# Fitting a minibinder to phage regulatory protein CII

Let's begin with a tryptophan. Its broad aromatic ring sits on one of the target's helices, next door to an arginine, offering a binder a flat surface beside a positive charge. The target is phage regulatory protein CII (CP76) from Paracoccaceae, possibly just one domain of it.

Here is its sequence: MVTCMSDPRPIIHAHVCALIDRLGGVTAANAVLEARWGGGHSAGTLSKKRARQLDWTLPDILALQEAAGDWSLFDWLMGQVPAEARSVCLVQGVADLSREVGEAQHASLSAVADPAMRPQAAKELQDVIEKAQRLQAALSRGAEGRG

And here is our starting binder, a helical protein of 82 residues: SSSEDLERILDRFAPFFPKLDPPAREFFASILYSLFFAFPDDPEVAEAFQDLLESFDSSDSEDAFKAFLDFFDSLLRKLIKS

In silico complex, binder last:
């Protein structure tokens, strides 16, 4: 059964308010946003975001977490993503590896017929090695008892 | 195709990944792949990816990064609500 999540906006707002408090208040937090993005929020925009009439955005959240050294909001957001969506990265990793192996096989056969193709074949083989290593690491993380 | 669009977005975003703290890198990588593969045939998601790619072609790298974050914000909210 898919877990139905309530509106996440109050929780996001509470996390941002905690980040703002840690940074020393709304004026300090807005200075962080100005430094990070080249411009902060107008007083009207700040008022609306603080009143939950506008949402805090990913640019806001990223910069505030960076400055506070606190990543708990991103950790919480990752937990809200459906589990099947998170596991699709492994399926894509397998599909990417399979495609790259085919390209490396083709390039290697071409290099048998034409020595000028040998550098490209070597590059395609290196790409296979790198993608296999990334997939191996991803499978090892999953194998550590998370499933 | 949407797979080619994802690779172009990843290539455009790749210079920013090393500059992000590890938790942010992990977050964006996970969310990008989740959004792309959770909604493979959603025309709203496909249109948003295309709009983002057009923005990348016309912006400097910092403006493109900010636009990428704004784009992700809208799609992440769609993913959480579903």
């Amino acid at each position: 059964m898919v877990t139905c999540m309530s509106d996440p906006r109050p929780i996001i707002h509470a996390h941002v308010c905690a980040l703002i408090d840690r940074l020393g208040g709304v004026t300090a937090a807005n200075a962080v946003l100005e430094a990070r993005w080249g411009g902060g929020h107008s007083a009207g925009t700040l008022s609306k975001k603080r009143a939950r009439q506008l949402d805090w955005t990913l640019p806001d959240i990223l910069a505030l977490q960076e400055a506070a050294g606190d990543w708990s909001l991103f950790d919480w957001l990752m937990g809200q993503v459906p589990a099947e969506a998170r596991s699709v990265c492994l399926v894509q990793g397998v599909a990417d590896l399979s495609r790259e192996v085919g390209e490396a096989q083709h390039a290697s056969l071409s290099a048998v017929a034409d020595p000028a193709m040998r550098p490209q074949a070597a590059k395609e083989l290196q790409d296979v090695i790198e993608k296999a290593q990334r997939l191996q690491a991803a499978l090892s993380r999953g194998a550590e008892g998370r499933g | 195709s949407s797979s080619e669009d994802l690779e172009r977005i990843l290539d455009r975003f790749a210079p920013f990944f090393p500059k992000l703290d590890p938790p942010a890198r992990e977050f964006f990588a996970s969310i990008l792949y989740s959004l792309f593969f959770a909604f493979p045939d959603d025309p709203e998601v496909a249109e948003a990816f295309q709009d983002l790619l057009e923005s990348f072609d016309s912006s400097d790298s910092e403006d493109a990064f900010k636009a990428f974050l704004d784009f992700f914000d809208s799609l992440l909210r769609k993913l959480i609500k579903s």

Every structure and binding outcome here is computed; nothing has been measured.

That tryptophan is the target's W37. The binder's fourth helix runs past it toward the target's L58 and P8, while the second helix lies along the target's W71, F74 and M78. Each trial makes substitutions in the best binder so far, which we'll call the template.

## The second and fourth helices

Trial 1 is F28N+F37W+D73F. The binder's F28 rests on target F74, and F37 on target V88 and Q92. D73 touches target T57 and hydrogen-bonds to the backbone of L58. The predicted outcome is a decline in binding. No reliable pose emerges. Phenylalanine cannot supply that hydrogen bond and asparagine is a poor partner for an aromatic ring, so either may contribute.

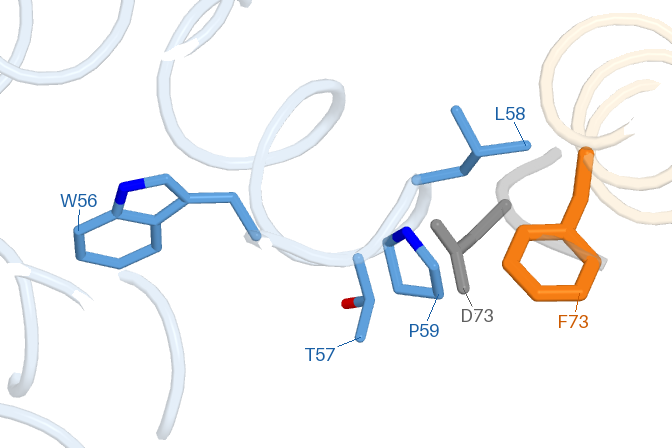
D73F beside target T57 and L58, with the old side chain gray, the new one orange and target residues blue. These views use one predicted model apiece and draw its polar contacts as dashes; a bond that most other predictions lack is treated as absent in the text.

Trial 2 is E26I+F72I+D73M. E26 grazes target M78, F72 grazes target L58, and D73 has its backbone hydrogen bond. This presumably makes the binder inferior to the template. Again the placement is uncertain. Both trials remove the aspartate, suggesting that this spot wants a hydrogen-bond acceptor.

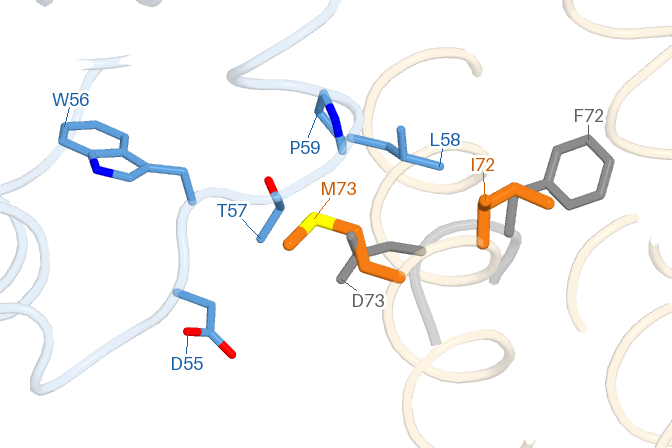
D73M and F72I, laid onto the template's pose, near target T57 and L58.

Trial 3 is S30P+E62N+I80W. S30 lies against target M78, E62 forms a salt bridge with target R36, and I80 touches target M5 and P8. This variant is predicted to bind far better, and becomes the template. The binder shifts, and W80 spreads across target M5, P8, R9 and I12. N62 hydrogen-bonds to target R36, including its backbone, and leans on W37, while P30 makes only glancing contact. Elsewhere, E7 pairs with target R134 and L20 meets target W71. The larger ring and the well-placed amide are plausible contributors, though we cannot separate them.

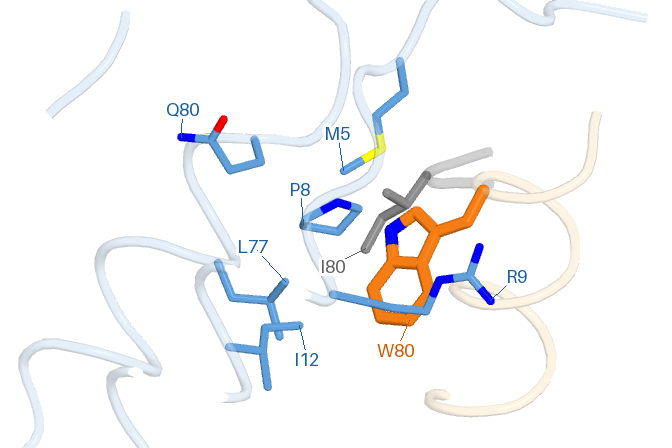
I80W among target M5, P8, R9 and I12.

## Around the target's W37 and M78

Trial 4 is P30R+F39Y+L69N. P30 brushes target C89, A138 and R141, F39 has no lasting partner, and L69 nestles against target W37, P59 and L62. The prediction is a steep decline. The complex has no dependable pose. An amide on that nonpolar patch would probably give up water without finding a replacement partner.

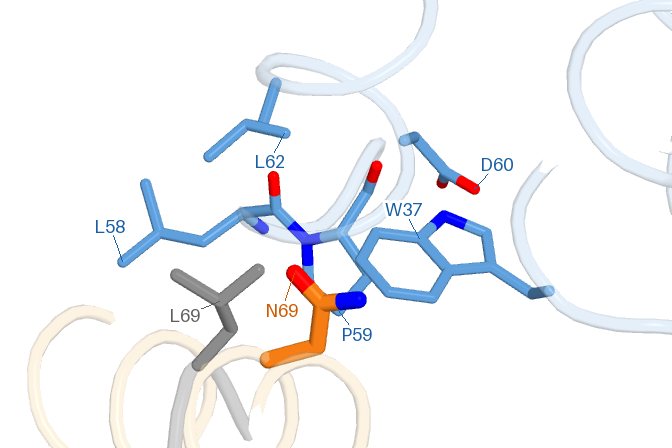
L69N, laid onto the template's pose, near target W37, P59 and L62.

Trial 5 is D11N+K66R+L69T. D11 pairs with target R134, while K66 and L69 share target W37 and P59. The binder is expected to be far inferior to the template. Its position is again unresolved. Threonine is shorter and more polar than leucine, which may hurt, but the loss of D11's charge could matter too.

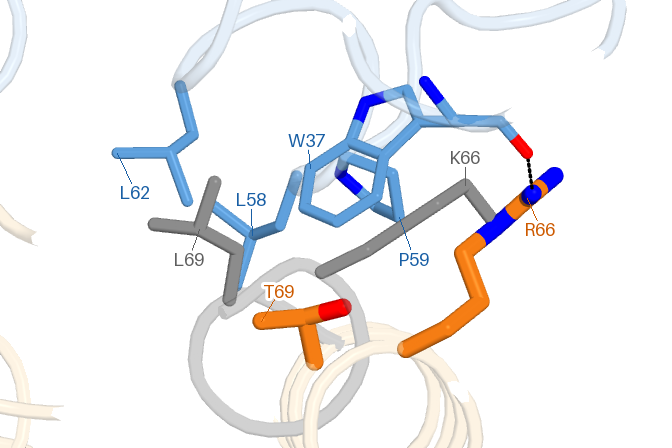
L69T and K66R near target W37, P59 and L62.

Trial 6 is P23T+F28M+I31S. P23 skims target R141, F28 sits on target F74, and I31 covers target M78 and V81. The modelled interface binds much worse. No convincing pose appears. Losing an aromatic ring and adding a small polar serine may strip too much from this hydrophobic surface.

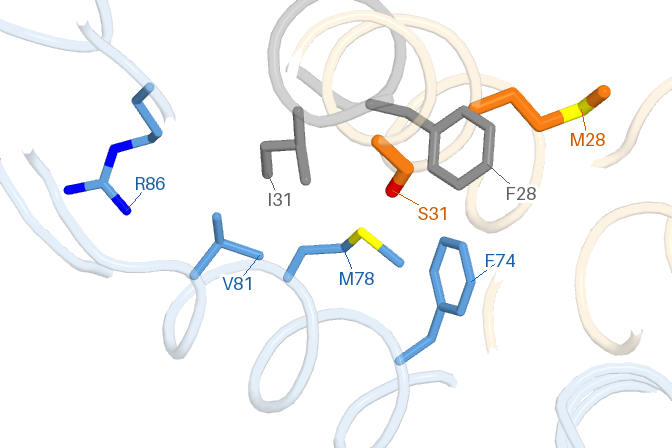
I31S and F28M, laid onto the template's pose, near target F74, M78 and V81.

Trial 7 is R25E+A38Q+L69V. R25 sits near the similarly charged target R134, A38 has no regular contact, and L69 lies on its nonpolar patch. The computed outcome is a decline. E25 now pairs with target R134, but E7 loses that salt bridge. Q38 just reaches target T3, and V69 touches target L58, P59 and L62 without W37. All the replacements for L69 accompany losses, so leucine's reach and nonpolar character may both count.

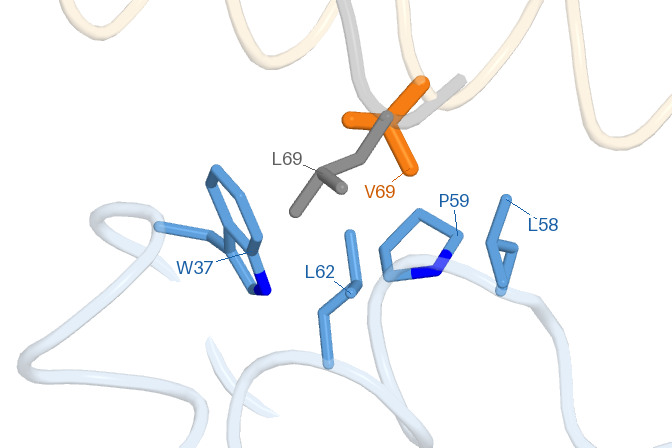
L69V beside target W37, L58, P59 and L62.

## The first helix and the edges of the site

Trial 8 is E4N+F17I+E26L. E4 pairs with target R99 but lies near the acidic E100 and E103. F17 touches target L62, and E26 grazes target R141. This presumably leaves the binder inferior to the template. In a shifted pose, N4 and I17 lack steady partners and L26 only brushes target M78. Relieving the repulsion may not repay the lost salt bridge and aromatic contact.

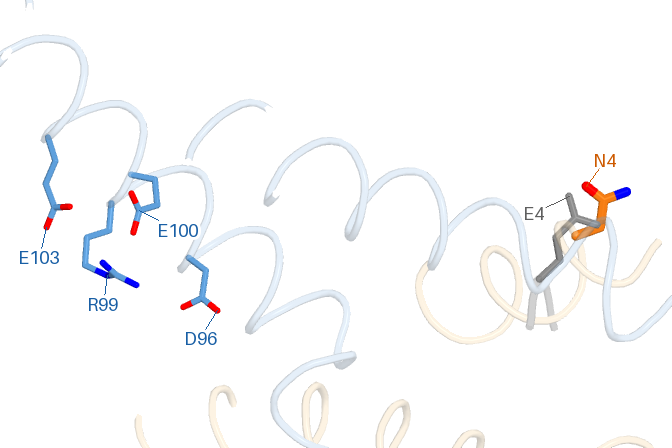
E4N near target R99, E100 and E103.

Trial 9 is E7M+F37L+R77F. E7 pairs with target R134, F37 rests on target Q92, and R77 skims target D55 and T57. The variant is predicted to bind much worse. The binder moves and F77 finds target R9, but M7 has no partner and L37 hardly reaches target E84. The new ring contact apparently cannot offset those losses.

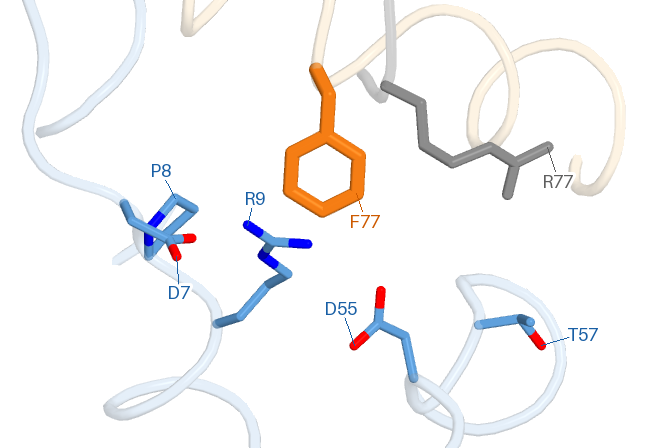
R77F near target R9, D55 and T57.

Trial 10 is I31L+S34Y+N62Q. I31 covers target M78 and V81. S34 touches target A85 and C89, hydrogen-bonding to the A85 backbone, and N62 holds target R36. Predicted binding declines. The pose shifts, with L31 on target V81 and Y34 on V81 and A85, without serine's hydrogen bond. Q62 keeps the bond to the R36 backbone but loses the one to its side chain, perhaps because glutamine is too long.

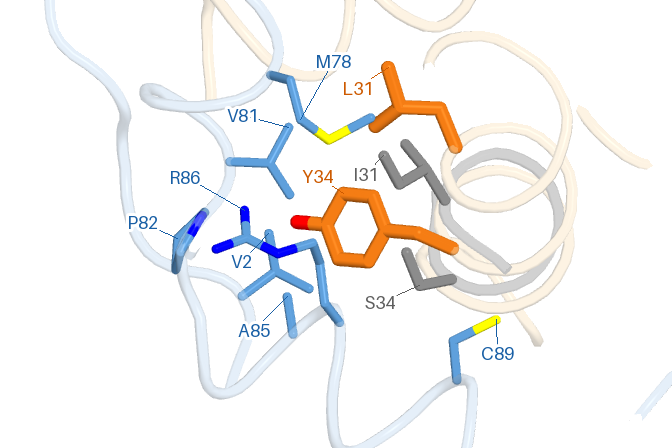
S34Y and I31L near target M78, V81 and A85.

Trial 11 is D5E+E7I+F65M. D5 has no steady partner, E7 pairs with target R134, and F65 lies across target W37 and L62. We expect a binder far inferior to the template. The pose moves, E5 and I7 make no lasting contact, and M65 keeps only target W37. Both the salt bridge and the ring's coverage are gone, and either could matter.

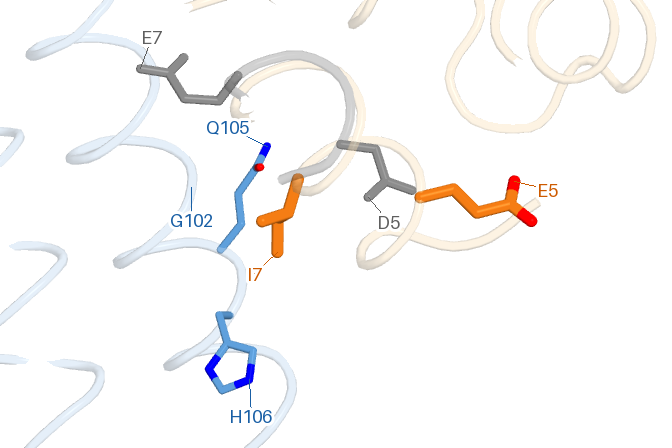
E7I and D5E, with the old binder laid onto the new pose, near target G102, Q105 and H106.

Trial 12 is P15R+I31L+S34Y. P15 has no regular target contact, while I31 and S34 sit as before, by target V81 and A85. This interface is predicted to bind better, and the variant becomes the template. After a shift, Y34 lies on target V81 and P82, neither R15 nor L31 has a steady partner, and E7 leaves target R134. Compare trial 10, which shares I31L+S34Y. The difference lies in keeping N62, gaining R15, or both. Removing a proline might steady the first helix, but that is conjecture.

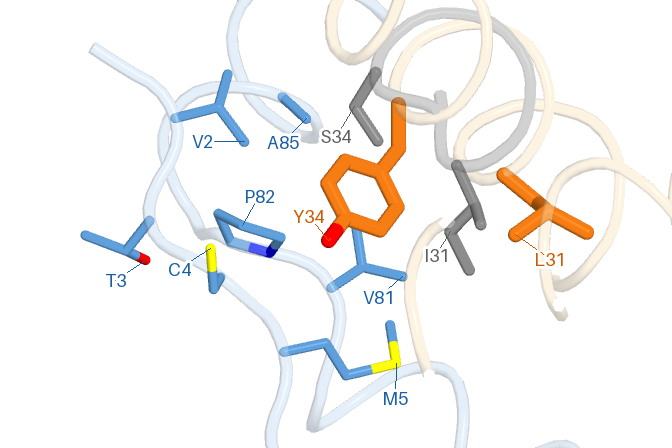
S34Y and I31L, with the old binder laid onto the new pose, near target V81, P82 and A85.

## Back along the fourth helix

Trial 13 is K66M+R77D+L79I. K66 rests on target W37 and P59, R77 brushes target D55 and T57, and L79 has no steady partner. The computed outcome is a large decline. M66 keeps lysine's contacts, D77 pairs with target R9, and I79 reaches target V81. But the binder shifts, and N62 loses its hydrogen bonds to target R36. Local gains may be costing a better arrangement elsewhere.

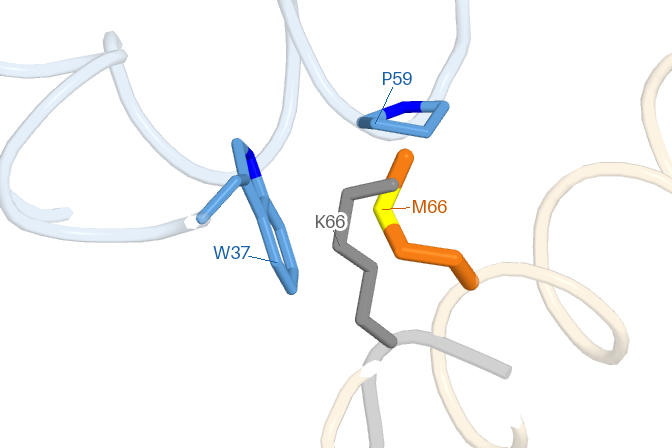
K66M beside target W37 and P59.

Trial 14 is D5E+F65M+F71L. Of these, only F65 consistently touches the target, at W37 and L62. This presumably makes the binder far inferior to the template. M65 again loses target L62, while E5 and L71 stay out of contact. Trial 11 also carries D5E+F65M, and the missing ring is the likelier culprit, though it is never tested alone.

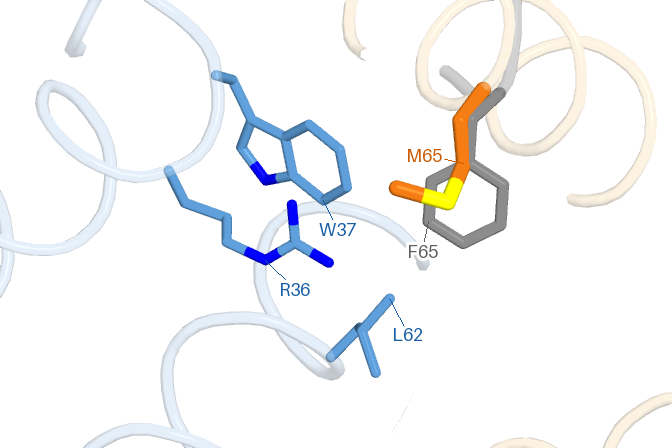
F65M near target W37 and L62.

## The flanks of the interface

Trial 15 is L10Y+A24G+F37Y. L10 grazes target R134, A24 sits on target W71, and F37 on target V88. The modelled variant binds much worse. In a shifted pose, Y10 hydrogen-bonds to target R134, and Y37 spreads over target M1, E84, A85 and V88. However, G24 and D21 lose target W71, and F28 loses target F74. Glycine removes a methyl group and can loosen a helix, which may outweigh the additions.

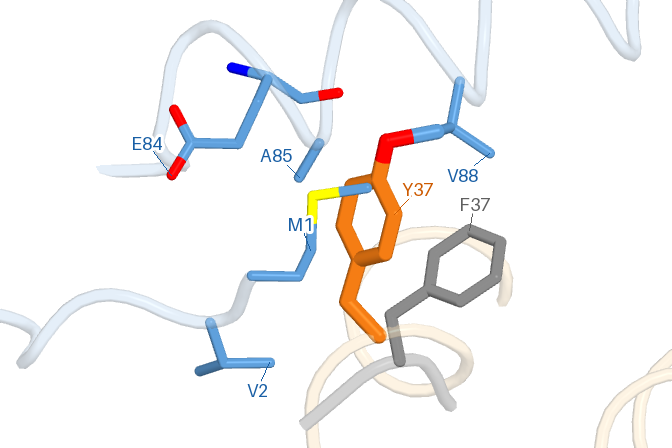
F37Y among target M1, E84, A85 and V88.

Trial 16 is P22F+F27H+W80K. P22 has no lasting contact, F27 covers target F74, L77 and M78, and W80 spans target M5, P8, R9 and I12. Predicted binding falls sharply. There is no trustworthy pose. Two hydrophobic anchors turn polar, and lysine may also be repelled by target R9.

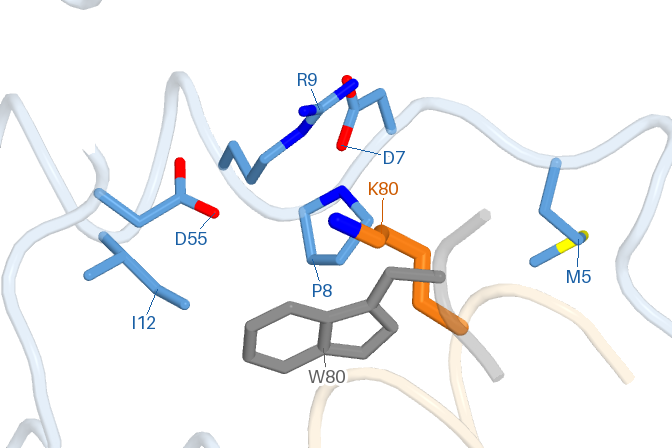
W80K near target M5, P8, R9 and I12.

Trial 17 is S2I+L6I+E7I. S2 and L6 lack steady partners, and E7 now only skims target Q92. The binder is expected to be far inferior to the template. None of the isoleucines engages the target, and the contacts don't explain so large a drop.

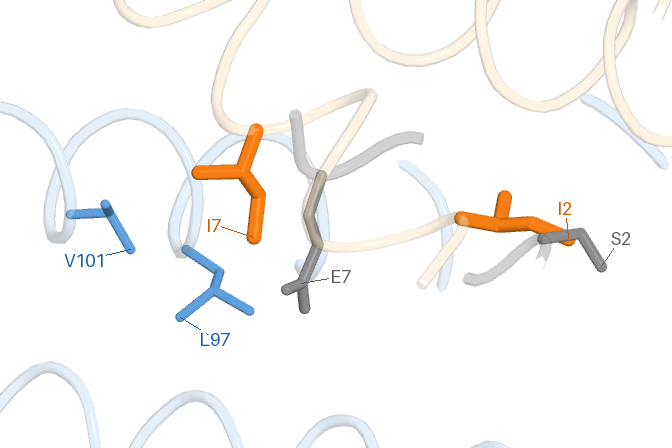
E7I and S2I, with the old binder laid onto the new pose, near target L97 and V101.

Trial 18 is L10A+L20E+V45I. L10 brushes target R134, L20 brushes target E66, and V45 has no regular contact. The variant is predicted to bind worse. None of the new side chains finds a steady partner, although F17 and F28 gain target L62. The contacts offer little explanation; smaller or charged replacements for the leucines may disturb the binder's own core.

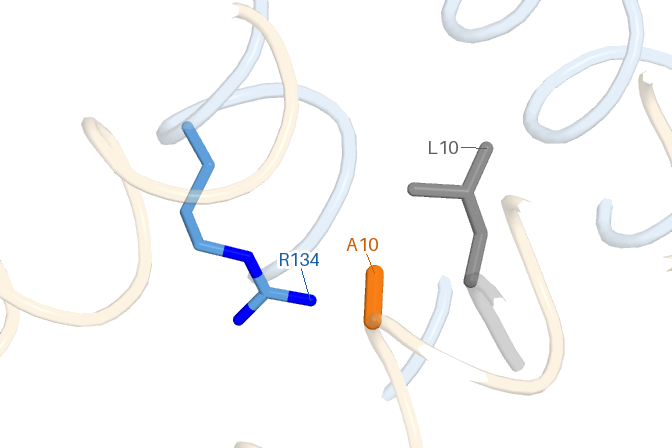
L10A near target R134.

## The whole interface

The best design comes from trial 12 and carries P15R+S30P+I31L+S34Y+E62N+I80W. It is predicted to bind far better than the start, with a confidently modelled interface.

Its sequence is: SSSEDLERILDRFARFFPKLDPPAREFFAPLLYYLFFAFPDDPEVAEAFQDLLESFDSSDSNDAFKAFLDFFDSLLRKLWKS

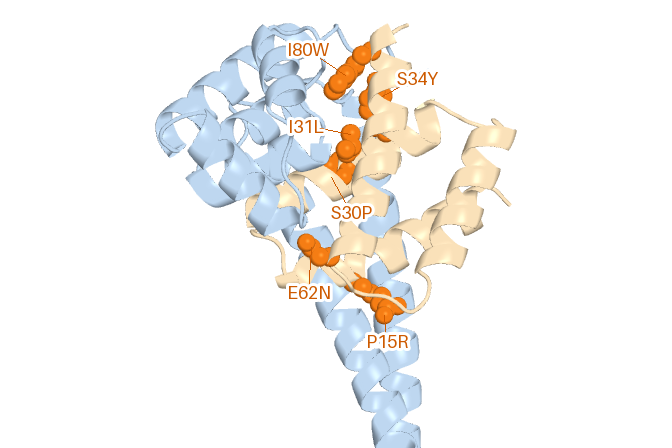
The final complex, with the target pale blue, the binder pale orange and side chains that differ from the start as orange spheres.

So what does this target want? Substitutions always came in groups, so each preference is an inference. The predictions favor broad hydrophobic coverage: the binder's F27 and F28 on the target's F74 patch, F65 and L69 around target W37, and W80 over target M5, P8, R9 and I12. They also favor a small A24 against target W71, and aromatic rings at binder positions 34 and 37, by target V81 and V88.

Among polar contacts, they favor short side chains that hydrogen-bond to the target's backbone, with N62 at target R36 and D73 at target L58. An acidic D11 suits target K131 and R134.

The predictions argue against shrinking the hydrophobic anchors or making them polar, and against nonpolar replacements for the binder's D73 or E7. They also caution against chasing a new salt bridge or a peripheral contact when it pulls the binder away from the contacts it already has.